The binder, a nanobody, covered a mostly helical surface of ribosomal RNA large subunit methyltransferase H from Thermosipho melanesiensis, where hydrophobic side chains lay among charged and polar ones.

Target sequence: MKIEVIVPGKISKHLKSAFDFYLDKLKRFCDLKISFVRLGGDINKTSKSVILNNEEKEILNKLKGRSFVLLDLYGKQIDSLEFSSLLKNKLLEGNLCFVIGGPLGISENLRRMSEKRISLSKLTFTHEMALILLLEQLFRGFKIINNEKYHY

Starting binder sequence: QVQLQESGGGLVQTGGSLRLSCKASGRTSGILITAWSRQAPGKQREFVASIRVSTGETYYSGSVKGRFTVSRDNAKETVYLQMNDLKPEDSAVYYCAALALKLVRSGKKLAVYWGRGTQVTVSS

The predicted pose of the binder on its target:
């Protein structure tokens, strides 16, 4: 079972141990691939619209026409049981790809192209924290699917 | 290993009904969920309906809710999909799938098993 997450940038040193922890925990459930794409430019030298367009091109190139679930602040806010159901349904489709926007967010074109847009919280998080939260929710979702007690 | 065999596909007119069957064989004791997914030409496979073996709890995609019913005959290791009020957009290859736990050296691993599929064609 393959799951891919596409995200601009990299994982910062101070988040590395949390990232590696969940990545390791997920190995027994799925073939997880985290695809880091190039940032769209220097925010001090390049307009937001150009940065988002450049990141859109990198993300689309990695997607290769696949449908995807977008983590988007303005997406449908879902709880962990709803996330587990989404995960289950996507596993039974045989393909699951998530997209997380970069530091400046996501292009409007990618927002329109997404199959689903979901929000993990009304709070704003950095894209790196959103990645960590996504990995934790994936682990929780698999535990729920397997009828393993983890979610209270 | 789990083997899944679909049957019951065919040609039907708009508004008609079909019943699909999926028989599971092999090492079926680890199956948690049996499901139906479908794939139309040029489209990605989409989830249709599922049933959890232990509880009988069912779940449906929005596009089929109220028209399709999934059920299970535990004694026969068979899951059914009753499809009513069929529409041309329901035309697809229908796949049976099973989400199952299998033992590996590091514990239990979740795996998905697929049938070969059965064609459903809804004519206008």
């Amino acid at each position: 079972m393959k799951i891919e997450v596409i995200v601009p940038g990299k994982i910062s040193k101070h988040l590395k141990s949390a990232f590696d922890f969940y990545l390791d925990k997920l190995k027994r459930f799925c073939d997880l691939k985290i695809s880091f794409v190039r940032l769209g430019g220097d925010i001090n030298k390049t307009s937001k619209s150009v940065i988002l367009n450049n990141e859109e091109k990198e993300i689309l190139n990695k997607l290769k026409g696949r449908s995807f679930v977008l983590l988007d602040l303005y997406g449908k806010q879902i709880d962990s049981l709803e996330f587990s159901s989404l995960l289950k349904n996507k596993l039974l489709e045989g393909n699951l790809c998530f997209v997380i926007g970069g530091p400046l967010g996501i292009s409007e074109n990618l927002r329109r192209m997404s199959e689903k847009r979901i929000s993990l919280s009304k709070l704003t998080f950095t894209h790196e924290m959103a990645l960590i939260l996504l990995l934790e929710q994936l682990f929780r979702g698999f535990k729920i699917i397997n009828n393993e007690k983890y979610h209270y | 290993q789990v083997q899944l065999q679909e049957s019951g596909g065919g040609l039907v007119q708009t508004g008609g009904s079909l019943r699909l069957s999926c028989k599971a064989s092999g090492r079926t004791s680890g199956i948690l969920i049996t499901a139906w997914s479908r794939q139309a030409p040029g489209k990605q496979r989409e989830f249709v309906a599922s049933i959890r073996v232990s509880t009988g709890e069912t779940y449906y995609s929005g596009s089929v809710k109220g028209r399709f019913t999934v059920s299970r005959d535990n004694a026969k290791e068979t899951v059914y999909l009753q499809m009513n009020d069929l529409k041309p957009e329901d035309s697809a290859v229908y796949y049976c799938a099973a989400l199952a736990l299998k033992l590996v050296r590091s514990g239990k691993k979740l795996a998905v098993y697929w049938g070969r599929g059965t064609q459903v064609t809804v004519s206008s």

On the target, Met1, Phe29, Leu91, Leu92, Phe142, Ile144 and Ile145 supplied the nonpolar surface, alongside Arg28, Asp31, Lys88, Asn89, Glu93, Asn146 and Asn147. The binder met it with its framework and all three complementarity-determining loops (CDRs). Numbering is sequential along each chain and follows no antibody scheme. The structures and binding effects described here, however plausible, were computed and never measured.

## Position 101

Asparagine in place of Leu101 was predicted to make the binder better at holding the target. This CDR3 leucine had rested against the target's Asn146, whereas asparagine formed a hydrogen bond with it. Pairing two amides probably suited this polar spot, even though the binder's Leu99 lost contact with the target's Leu92. The variant became the parent sequence, the best design so far and the basis for the next comparison.

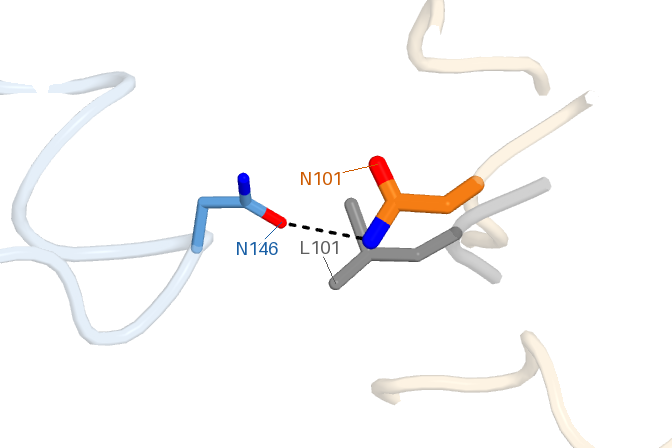
Asparagine (orange, the new side chain) in place of Leu101 (gray, the old), with the target's Asn146 (blue). Here and below, any dashes link polar atoms that lie close in one sampled model; the text follows the consensus of the predictions, so the two can differ.

## Position 110

The binder received glycine in place of Leu110, and predicted binding was severely impaired. From CDR3, the leucine had nestled against the target's Met1, Phe29 and Phe142; with glycine, no reliable bound arrangement emerged. Glycine has no side chain to cover that hydrophobic patch and also makes a loop more flexible, so either effect could have contributed. The substitution was dropped.

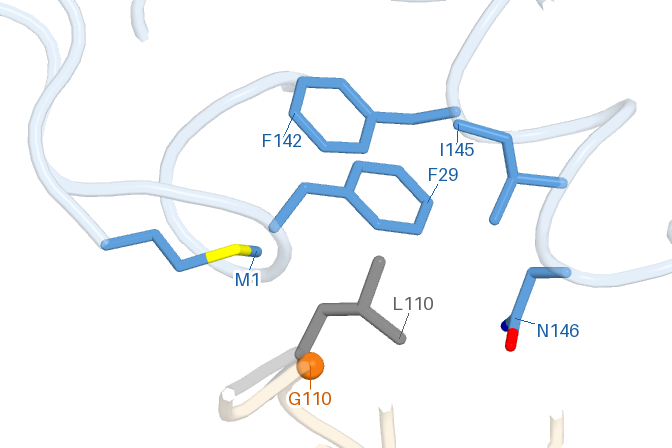
Glycine in place of Leu110, overlaid on the parent's pose near the target's Met1, Phe29 and Phe142.

## Position 32

With asparagine in place of Leu32, computed affinity went up. The CDR1 leucine had only leaned on the target's Asn146, while asparagine kept that contact and added a hydrogen bond. Elsewhere, the binder's Arg52 gained a hydrogen bond to the backbone of the target's Ile144, and its Leu99 returned to the target's Leu92. These gains apparently outweighed the loss of contacts from the binder's Tyr59 and Trp114 to the target's Asn89 and Glu93, respectively. Asn32 joined Asn101 in the parent sequence.

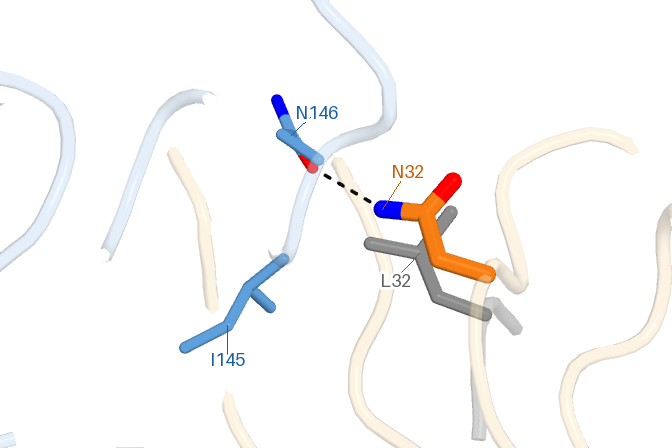
Asparagine in place of Leu32, beside the target's Ile145 and Asn146.

## Positions 33, 108 and 110

Given alanine in place of Ile33, asparagine in place of Lys108 and valine in place of Leu110, the binder's modelled hold loosened greatly. Ile33 in CDR1 had lain against the target's Lys88, and Lys108 in CDR3 had only grazed the target's Arg28. Leu110 had covered its hydrophobic patch and shared a backbone-to-backbone hydrogen bond with that same arginine. The variant could not be placed confidently. Shortening two hydrophobic side chains was a plausible cause, but no single substitution could be blamed, and none was kept.

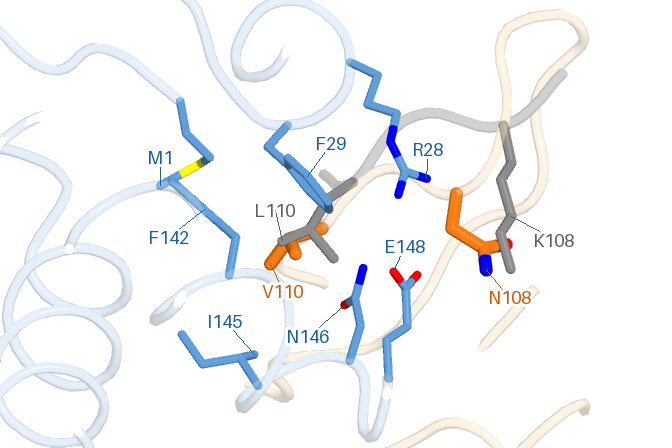
Valine in place of Leu110 and asparagine in place of Lys108, with the target's Met1, Arg28, Phe29 and Phe142.

## Position 109

The variant with glutamate in place of Lys109 had far lower predicted affinity than the parent sequence. This CDR3 lysine had run alongside the target's Arg28 and formed a salt bridge with its Asp31. Reversing the charge probably turned that attraction to Asp31 into repulsion, although the variant gave no trustworthy pose in which to check. Lysine stayed.

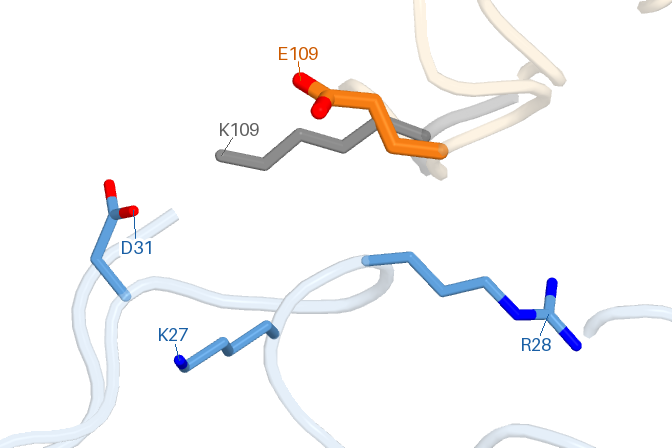
Glutamate in place of Lys109, overlaid on the parent's pose near the target's Lys27, Arg28 and Asp31.

## Position 112

Isoleucine in place of Val112 left the modelled complex about as stable as before. Valine at this CDR3 position had touched the target's Met1, and isoleucine, larger by one carbon, reached its Leu91 too. There was evidently room for the extra bulk, but the added contact brought no clear benefit, and the parent sequence was unchanged.

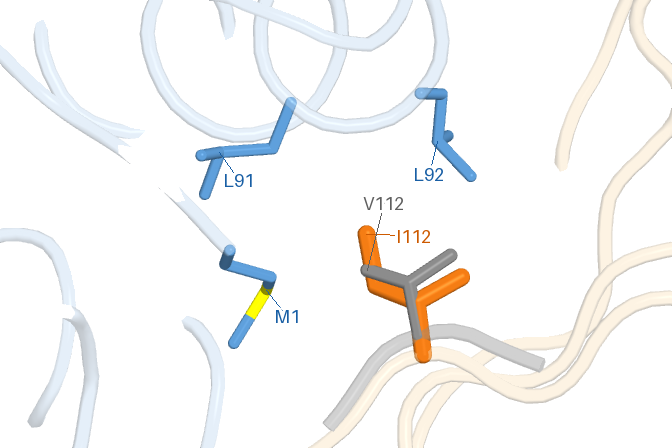
Isoleucine in place of Val112, with the target's Met1, Leu91 and Leu92.

## Position 54

According to the prediction, aspartate in place of Ser54 made the binder neither clearly better nor worse at holding the target. The CDR2 serine had scarcely reached the target's Asn147, whereas aspartate hydrogen-bonded to it. Meanwhile, the binder's Arg52 lost its bond to the backbone of the target's Ile144, so gain and loss may have cancelled. Serine was retained.

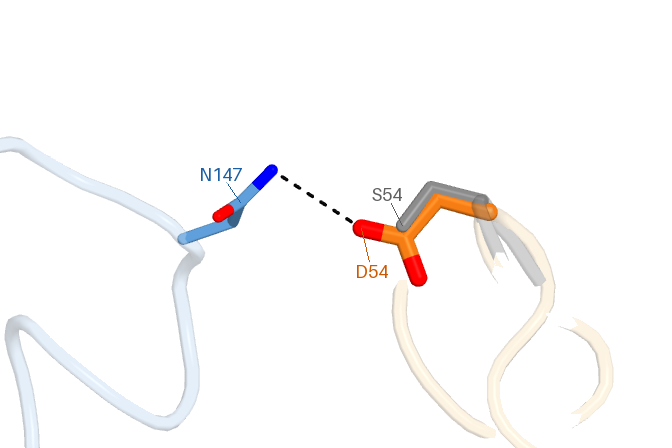
Aspartate in place of Ser54, beside the target's Asn147.

## Position 32

The binder was given alanine in place of Asn32, and predicted binding suffered. Asparagine had both touched and hydrogen-bonded to the target's Asn146, but alanine made no lasting contact with the target. The bond from the binder's Arg52 to the target's Ile144 also disappeared. A methyl group cannot hydrogen-bond and was presumably too short to pack here, so the variant was set aside.

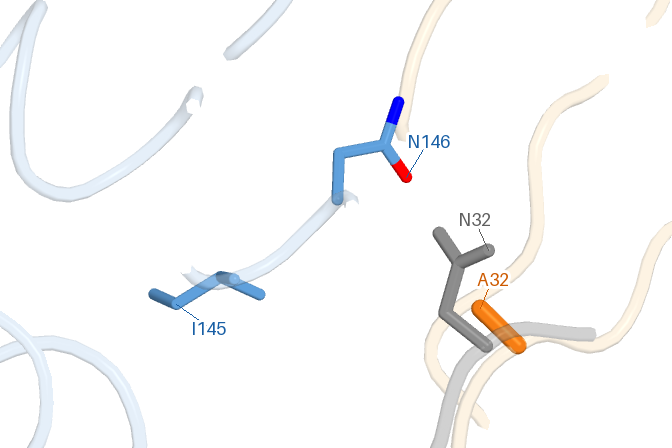
Alanine in place of Asn32, with the target's Ile145 and Asn146.

## Position 101

With arginine in place of Asn101, computed affinity fell sharply. Arginine lay against the target's Asn146 without the hydrogen bond that asparagine had made. Contacts changed further along CDR3 as well: Lys109 lost its salt bridge to the target's Asp31, Leu110 exchanged the target's Phe29 for its Ile145, and the Lys108 backbone gained a hydrogen bond to the target's Arg28. The long, charged side chain seemed both to spoil a local pairing and to disturb the loop. Asn101 remained.

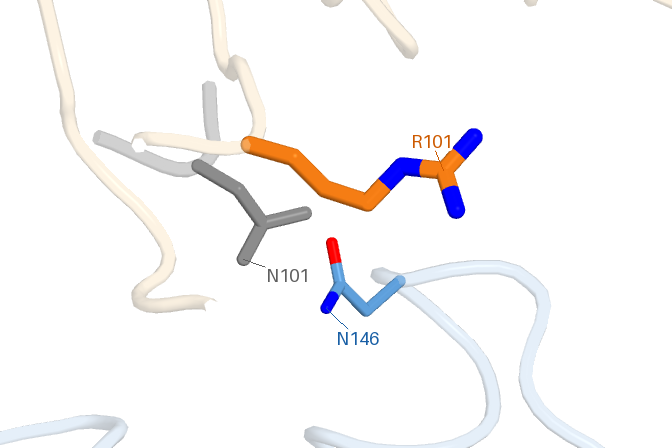
Arginine in place of Asn101, beside the target's Asn146.

## Position 32

When histidine stood in place of Asn32, the binder's expected hold loosened greatly. Like asparagine, histidine touched and hydrogen-bonded to the target's Asn146, so its own contacts did not explain the result. However, the binder's Asn101 and Arg52 lost their hydrogen bonds to the target's Asn146 and Ile144, respectively, and its Leu110 parted from the target's Met1. The ring may have fitted only at the expense of other contacts in this parent sequence, which kept Asn32.

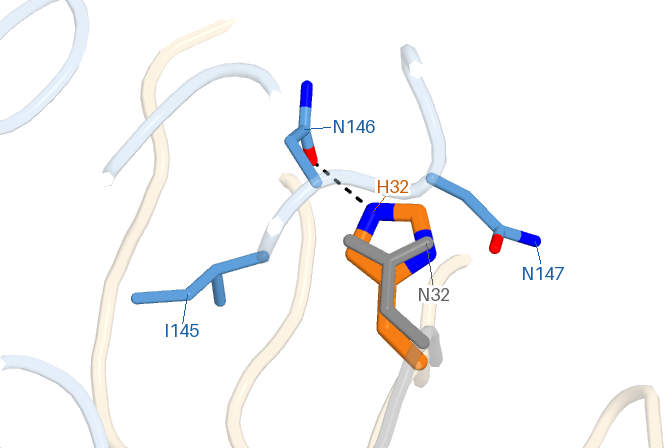
Histidine in place of Asn32, with the target's Ile145, Asn146 and Asn147.

## Positions 30, 99 and 112

The variant with leucine in place of Gly30, isoleucine in place of Leu99 and isoleucine in place of Val112 had higher predicted affinity than the parent sequence. Position 30 in CDR1 made no consistent target contact before or after. In CDR3, Ile99 met the target's Leu92 as leucine had, and Ile112 again reached the target's Leu91 as well as its Met1.

Since Ile112 alone had made little difference, the gain presumably needed at least one of the other substitutions. The contacts did not reveal which, though a change in loop shape or flexibility was possible. All three entered the parent sequence.

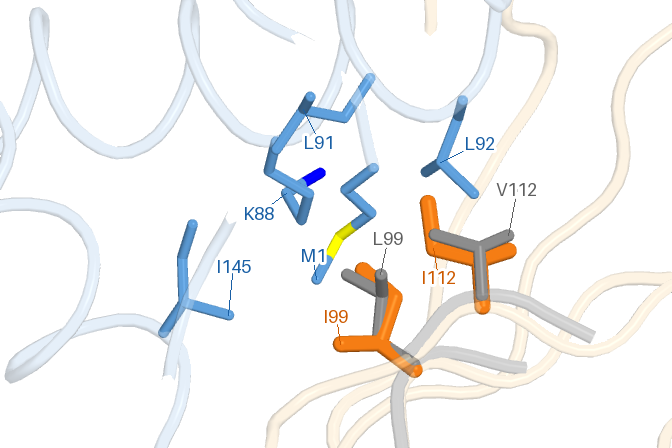
Isoleucines in place of Leu99 and Val112, with the target's Met1, Leu91 and Leu92.

## Position 97

Owing to methionine in place of Ala97, the modelled complex weakened greatly. Alanine, at the base of CDR3, had only brushed the target's Leu92, and methionine yielded no dependable pose. A light contact need not mean spare room, and the longer side chain may have crowded that leucine or the binder's own residues. Alanine was kept.

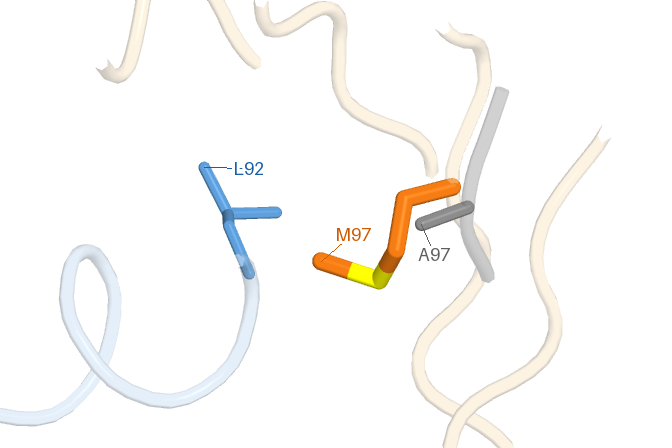
Methionine in place of Ala97, near the target's Leu92.

## Position 32

Histidine in place of Asn32, now tried in the parent sequence carrying Leu30, Ile99 and Ile112, was predicted to leave the binder about as good at holding the target. Histidine again reproduced asparagine's packing and hydrogen bond with the target's Asn146, but this time no other contact was lost. The contrast with its earlier large penalty suggested that the cost of the ring depended on the surrounding sequence. It was not carried forward.

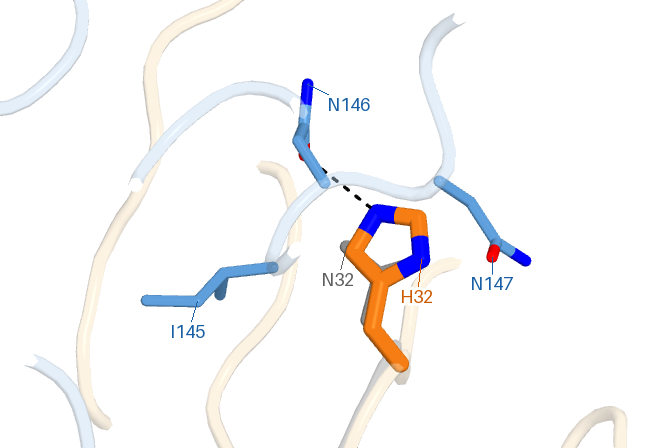
Histidine in place of Asn32, beside the target's Ile145, Asn146 and Asn147.

## Position 99

The binder took asparagine in place of Ile99, and a large impairment of predicted binding followed. Isoleucine had pressed against the target's Leu92; with asparagine, no convincing complex was found. Leucine and isoleucine had both offered a nonpolar partner, whereas an amide would probably have to shed water here without gaining hydrogen bonds in return. Ile99 stayed.

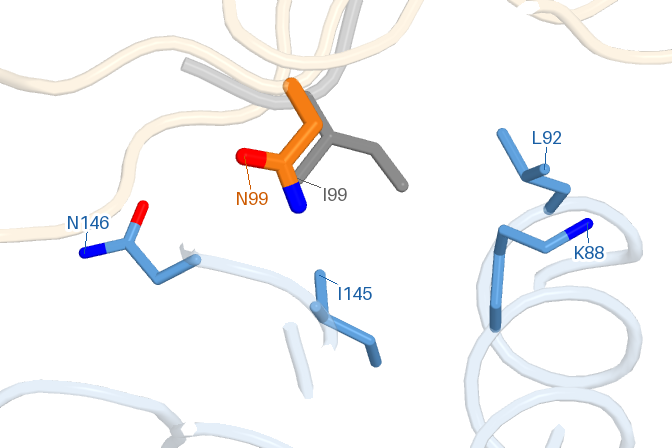
Asparagine in place of Ile99, overlaid on the parent's pose near the target's Lys88, Leu92 and Ile145.

## Position 32

With phenylalanine in place of Asn32, computed affinity went down. The ring still touched the target's Asn146 but could not replace asparagine's hydrogen bond, and the binder's Asn101 lost its bond to that residue too. Depriving the target's amide of both partners was the likely cost, and the substitution was discarded.

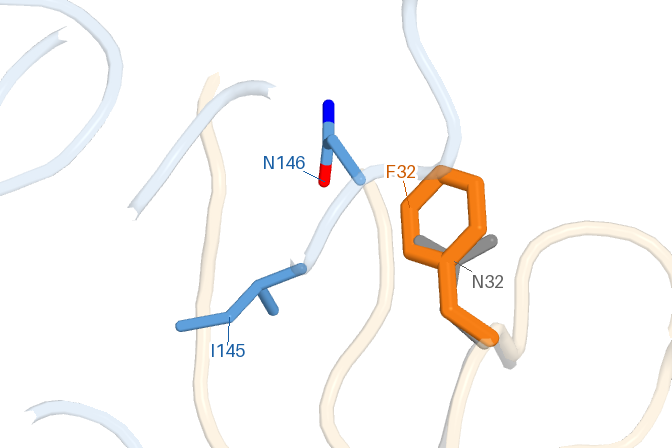
Phenylalanine in place of Asn32, with the target's Ile145 and Asn146.

## What the predictions favored

The best design carried Leu30, Asn32, Ile99, Asn101 and Ile112. Its interface was modelled with confidence, and its predicted binding was far better than that of the starting binder.

Final binder sequence: QVQLQESGGGLVQTGGSLRLSCKASGRTSLINITAWSRQAPGKQREFVASIRVSTGETYYSGSVKGRFTVSRDNAKETVYLQMNDLKPEDSAVYYCAAIANKLVRSGKKLAIYWGRGTQVTVSS

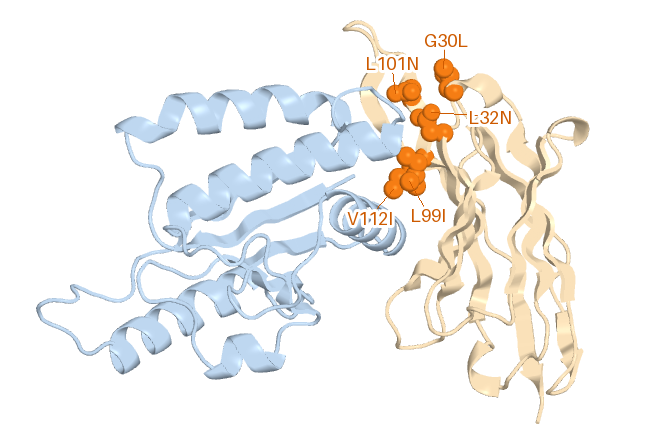
The final complex, with the target pale blue, the binder pale orange and the side chains that differ from the start as orange spheres.

The predictions favored aliphatic side chains over the target's hydrophobic surface: the binder's Leu110 against Met1, Phe29 and Phe142, isoleucine or leucine at 99 against Leu92, and isoleucine or valine at 112 against Met1. Around the target's Asn146 they favored compact hydrogen-bonding partners, with asparagine at binder positions 32 and 101. The binder's Ser37, Phe47, Ser50, Arg52 and Trp114 also formed part of the interface, but were never varied.

They argued against removing the binder's side chain at 110, putting a negative charge at 109, adding bulk at 97, making 99 polar or placing arginine at 101. At 32, every nonpolar residue tried fared worse than asparagine, and histidine was tolerated in only one of two parent sequences.